The starting design was a 123-residue nanobody that sat with its CDR3 loop alongside a β-strand of 50S ribosomal protein L30e from Candidatus Woesearchaeota. All complexes described here were modeled, and all binding outcomes were predicted from them rather than measured.

Target: MAKKKTIPFLQELKKLLETKKLVLGSERTIKLLKKNMLKKVILTINCDLKTLARIEKYAELSKVELQKTNYTNERLGTLCKKPFSISVIGVLE

Starting nanobody: QVQLQESGGGLVQPGGSLRLSCAASGDTDKILIVGWYRQAPGHQRELVAVKYSGEEGRYTESVKGRFTISRDNARKMVYLQMNSLKPEDTAVYYCNALAGERVGDVYTGKTYWGQGTQVTVSS

Predicted structure:
Amino acid sequence: MAKKKTIPFLQELKKLLETKKLVLGSERTIKLLKKNMLKKVILTINCDLKTLARIEKYAELSKVELQKTNYTNERLGTLCKKPFSISVIGVLE
Amino acid sequence: QVQLQESGGGLVQPGGSLRLSCAASGDTDKILIVGWYRQAPGHQRELVAVKYSGEEGRYTESVKGRFTISRDNARKMVYLQMNSLKPEDTAVYYCNALAGERVGDVYTGKTYWGQGTQVTVSS
């Protein structure tokens, strides 16, 4: 097991993909944040600033943990095995 | 737990300068990312500047070259230096911080907000 600084995140992401605990996209993530159904929210470094502000507002109101990454939305999309970019991921309880 | 308190807002003429301050208290050693947001009446809150620990700040395009975010860990302060102010900069400005843990290039934690300070740029 490599000691790269991102390996714990990549291993967690892979597990979450297999268990279908991921909610992809900002609008669905915000809806579930408002319902207290999320454990945390994962964000890319290049997340659109308006979207980032909305996520931070609702995450603070719901007291949900944020995980800010140095991955781009293109990279995160590839890691999730999707043909589109992903800037925001919700993690279900 | 982190508490944030902004100060330094006020009325200023176009072309003028203001320095906003944000005093942090509580678990300040766990603050990893700081930022400034603003909200004008009738608009959504927008990110103005964000600074990751050990990195240079990032800025929204409309303030690049005019605003500078900085952090003084010894004084537990976050600053926003605002130069060449324009009427469009009029807003309530909020300090924001993510406090938690860093593992590699991933920062995990909770976000905390101040109460805001009003900046009015009027001729």

Numbering is sequential along each chain, not by an antibody scheme. Binder residues D105, Y107 and G109 made backbone hydrogen bonds with target N70, K68 and L66, respectively. Framework residues Y37, L47 and W113 rested against helical target residues A53, L49 and E60, while R58 in CDR2 hydrogen-bonded to the backbone of target I45. Each variant was made from, and compared with, the best design so far, called the reference.

## Variant 1: Y107S

In CDR3, Y107 paired its backbone with that of target K68. Serine here was computed to be unfavorable. The variant had no reliable pose, but since serine offers the same backbone groups, the loss of the ring probably mattered.

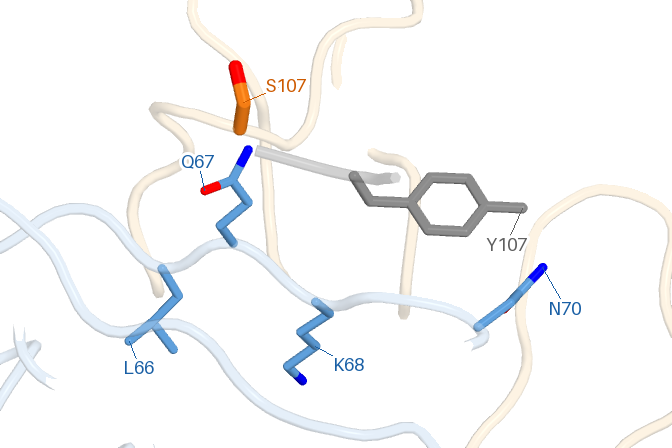
Y107S on the reference pose, with the old side chain gray, the new one orange and target L66, Q67, K68 and N70 blue. The close-ups each come from a single predicted structure, whose polar contacts are dashed; the text counts only contacts that most of the models share.

## Variant 2: G104W

G104 in CDR3 had no steady contact with the target. The substitution was computed to be unfavorable, and no dependable pose emerged. Tryptophan may have crowded the site or restricted a turn that glycine allowed.

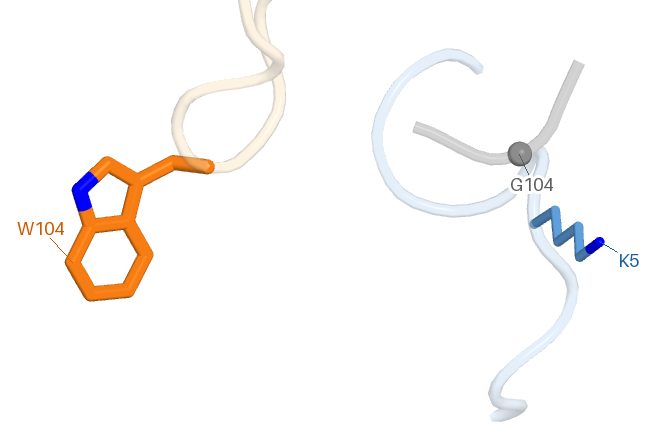
G104W overlaid on the reference pose, with target K5.

## Variant 3: I33T

I33 in CDR1 lay against target K68. Threonine was computed to be favorable, and this variant became the reference. T33 only grazed K68, so the contacts did not explain the gain, though a smaller, polar residue may suit the surroundings of a charged lysine.

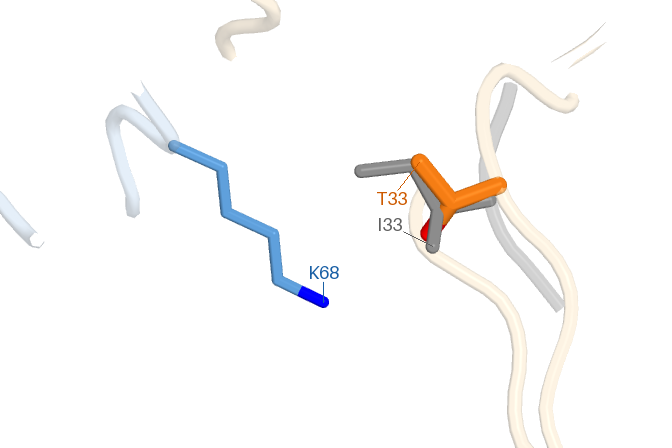
I33T beside target K68.

## Variant 4: V106N

V106 in CDR3 nestled against target F9, Q67 and T69. Asparagine was computed to be strongly unfavorable. The binder could not be placed with confidence, perhaps because a polar amide is a poor partner for the nonpolar ring of F9.

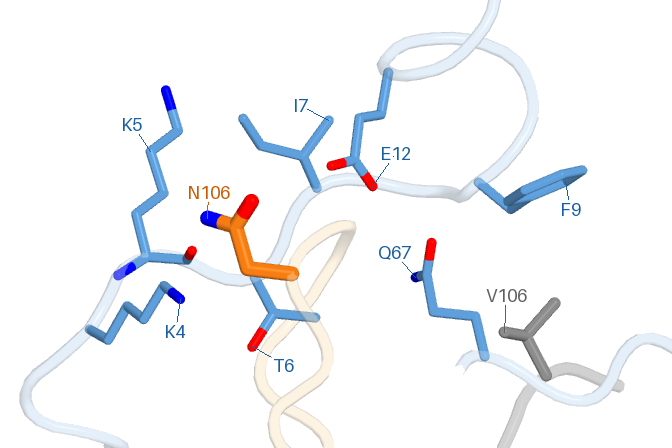
V106N on the reference pose, with target residues including F9 and Q67.

## Variant 5: Y52L

Y52 in CDR2 made only marginal contact with target K68. The change to leucine was computed to be unfavorable and left the pose uncertain. The aromatic ring may have offered shape or support that its light contact did not reveal.

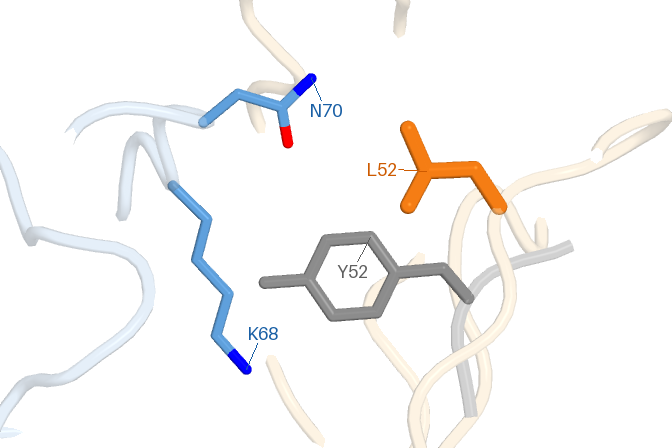
Y52L with target K68 and N70.

## Variant 6: G109S

The backbone of G109 in CDR3 was hydrogen-bonded to that of target L66. Serine was computed to be highly unfavorable. No reliable pose was found, but strand pairing here may depend on glycine's lack of a side chain or its wider range of backbone angles.

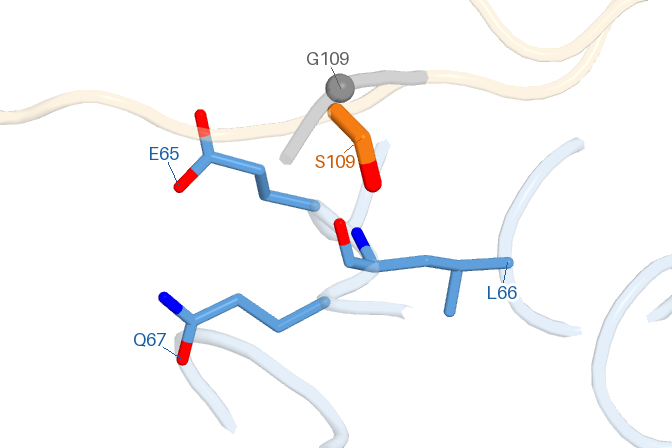
G109S laid onto the reference pose, with target E65, L66 and Q67.

## Variant 7: L98F

L98 in CDR3 touched target K68. Phenylalanine was computed to be favorable and was carried forward with I33T.

F98 reached target L66 as well as K68. Binder L32 and Y52 gained packing against target K68 and I45, respectively, while binder D105 lost its packing against N70. The broader ring probably covered more of the nonpolar surface formed by L66 and the hydrocarbon stem of K68.

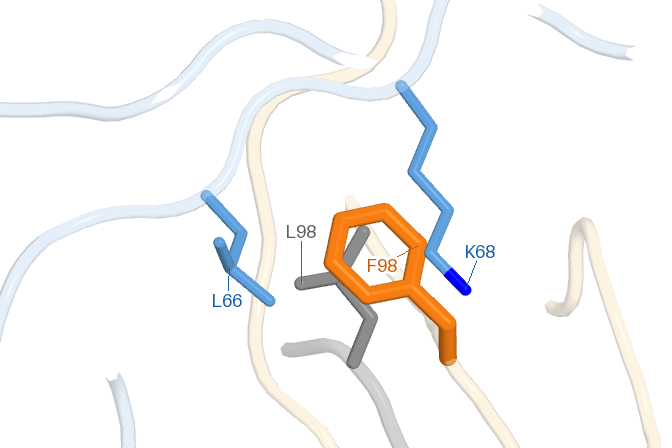
L98F with target L66 and K68.

## Variant 8: Y52W

Binder Y52 now lay against target I45 and K68. Tryptophan was computed to be unfavorable. It added target T69 to those contacts, but binder L32 lost its packing and T33 a hydrogen bond with K68, and T108 stopped packing against target Q67. Fitting the larger ring may have disturbed its neighbors.

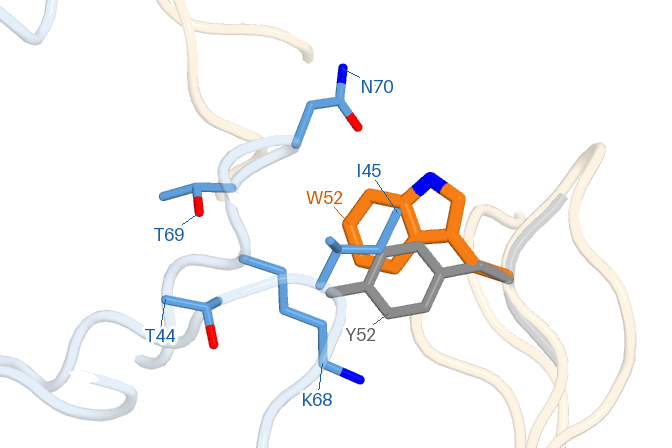
Y52W among target T44, I45, K68, T69 and N70.

## Variant 9: Y107D

Binder Y107 still shared a backbone hydrogen bond with target K68. Its replacement by aspartate was computed to be unfavorable. That bond survived and binder W113 gained contact with target E56, but binder L32 and T33 lost interactions with K68, as did Y52 with I45. The ring may have helped seat the surrounding loops.

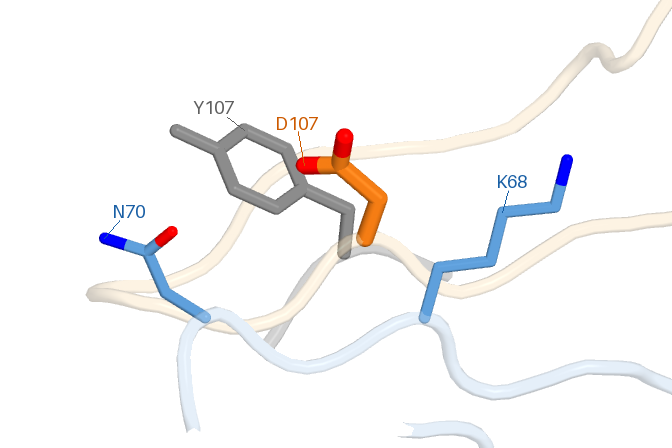
Y107D with target K68 and N70.

## Variant 10: D105F

D105 in CDR3 paired with the backbone of target N70, and both touched and hydrogen-bonded to Y71. Computed to be favorable, phenylalanine joined I33T and L98F in the reference.

F105 kept the backbone pairing and lay against N70 and Y71, giving up the hydrogen bond to Y71. Binder Y107 gained packing against K68 and a hydrogen bond to N70, and L47 reached target L52, although binder L32 and T108 lost some packing. This target loop seemed to suit a broad nonpolar face better than a carboxylate.

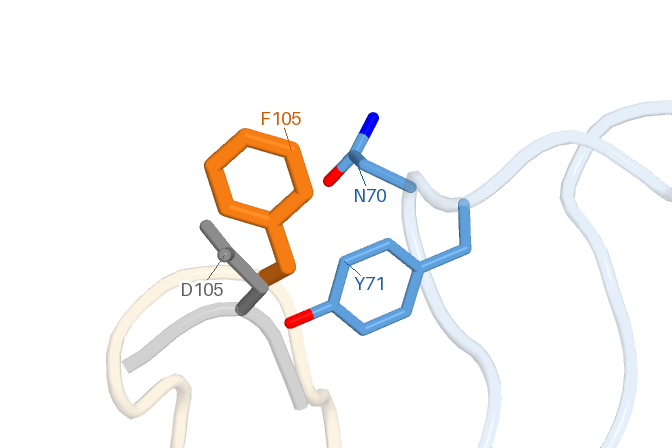
D105F with target N70 and Y71.

## Variant 11: E55G

E55 in CDR2 leaned on target I45. Removing its side chain was computed to be unfavorable. Glycine made no steady contact, and binder Y52 lost its packing against target K68. Less coverage of I45 and a looser CDR2 were both plausible causes.

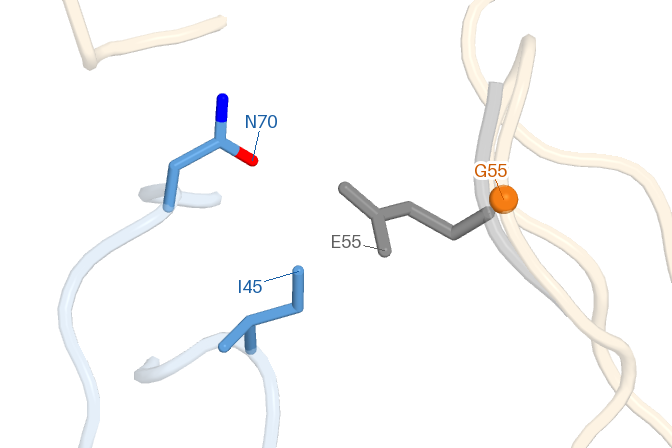
E55G with target I45 and N70.

## Variant 12: N96V

N96, at the base of CDR3, just brushed target E56. Valine was computed to be strongly unfavorable. It had no steady target contact, and the hydrogen bond from binder T33 to target K68 disappeared. These small changes hardly explained so large an effect; the branched side chain may have altered how CDR3 was supported.

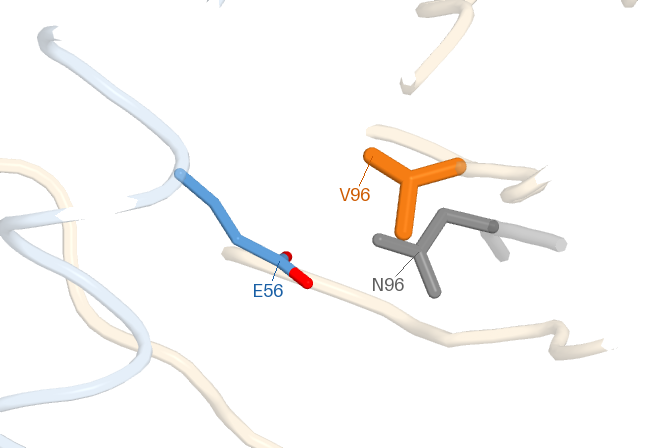
N96V with target E56.

## Variant 13: Y52W

This substitution recurred with F105 in the reference, where Y52 still touched target I45 and K68. It was computed to be about neutral and was not kept. W52 additionally reached target T44 and T69; binder L32, V106 and T108 gained packing, while Y37, L47 and Y107 lost some. In both backgrounds, tryptophan's extra reach appeared to carry a cost elsewhere.

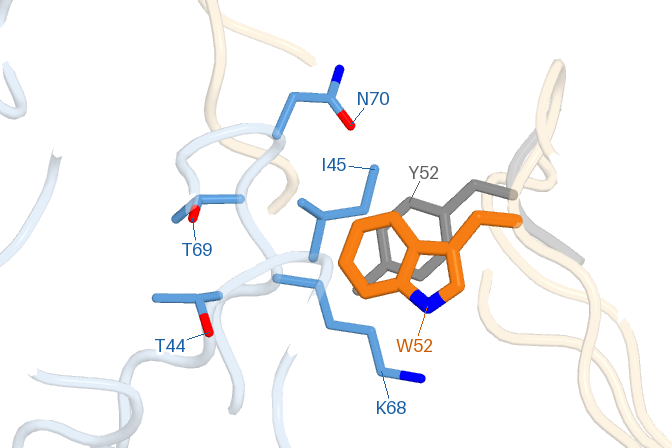
Y52W with target T44, I45, K68, T69 and N70.

## Variant 14: T108I

T108 in CDR3 touched target E65 and hydrogen-bonded to Q67. Isoleucine was computed to be unfavorable. It lay against both residues without the hydrogen bond, and binder L47, F105 and Y107 lost packing while L32 gained some. These polar target side chains probably preferred a hydroxyl partner.

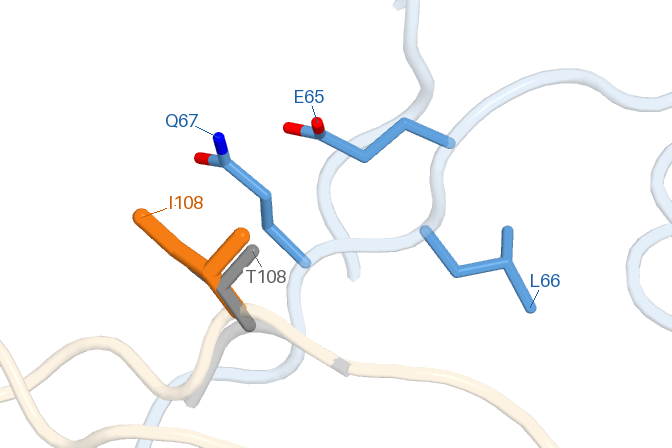
T108I beside target E65, L66 and Q67.

## Variant 15: Y107S

Besides its backbone bond to target K68, binder Y107 now lay against K68 and N70 and hydrogen-bonded to N70. This time serine was computed to be strongly unfavorable. Only the backbone bond remained, and binder T33 lost its hydrogen bond to K68. The penalty may have exceeded that in variant 1 because tyrosine now contributed more.

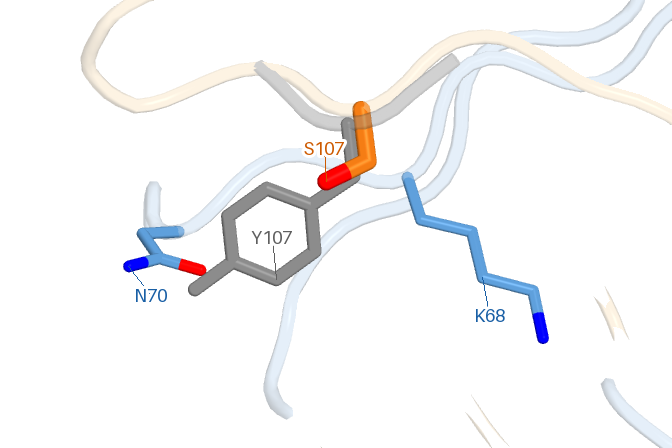
Y107S with target K68 and N70.

## Variant 16: V106F

Binder V106 sat against target F9 and Q67. Phenylalanine was computed to be highly unfavorable, with no trustworthy pose. Taken with V106N, this suggested a site that needs a side chain both nonpolar and compact.

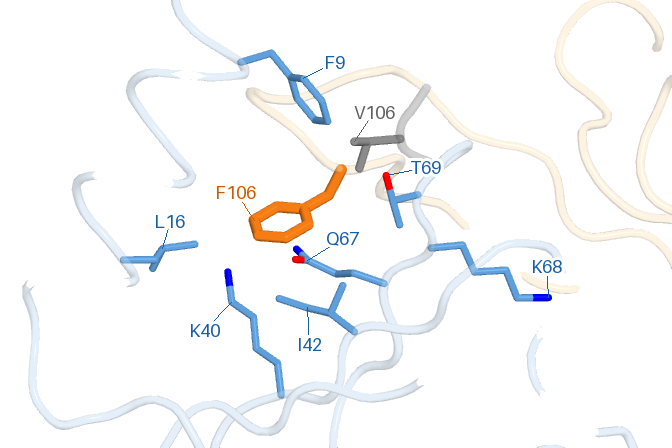
V106F with target residues including F9, Q67 and T69.

## Variant 17: Y107W

Binder Y107 both touched and hydrogen-bonded to target K68 and N70. Tryptophan was computed to be roughly equivalent, so the reference stood. W107 kept only the backbone bond to K68; binder L32, V103 and V106 gained packing, while L47 and Y52 lost some. Given the results for serine and aspartate, a large aromatic residue seemed to matter more than tyrosine's particular contacts.

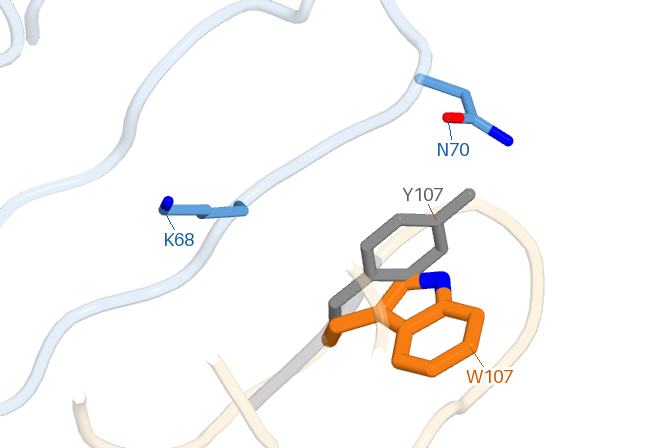
Y107W with target K68 and N70.

## The final design and what the target wants

The best design was variant 10, carrying I33T, L98F and D105F. It was computed to be far more favorable than the start, with moderate confidence in its modeled interface.

Final nanobody: QVQLQESGGGLVQPGGSLRLSCAASGDTDKILTVGWYRQAPGHQRELVAVKYSGEEGRYTESVKGRFTISRDNARKMVYLQMNSLKPEDTAVYYCNAFAGERVGFVYTGKTYWGQGTQVTVSS

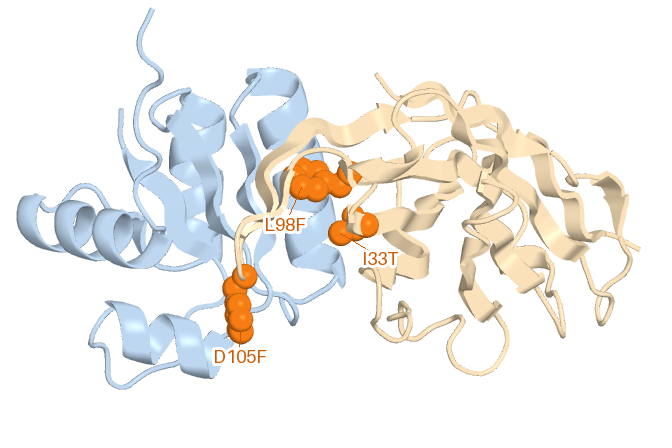
The final complex, with the target pale blue, the binder pale orange and the side chains from I33T, L98F and D105F as orange spheres.

The predictions favored a CDR3 paired along the target strand around K68, with framework Y37, L47 and W113 meeting the helical surface and R58 bonding to the backbone of target I45 and C47. They favored phenylalanine at binder position 98 over target L66 and K68, phenylalanine at 105 against N70 and Y71, and a large aromatic residue at 107. Elsewhere on the binder they preferred compact, nonpolar V106, hydroxyl-bearing T33 and T108, and Y52 and E55 against target I45.

The predictions weighed most heavily against a polar or bulky residue at 106, serine in place of Y107 or G109, and valine in place of N96. They also disfavored tryptophan at 104, aspartate at 107, isoleucine at 108, leucine at 52 and glycine at 55, and gave no reward for the extra contacts of tryptophan at 52.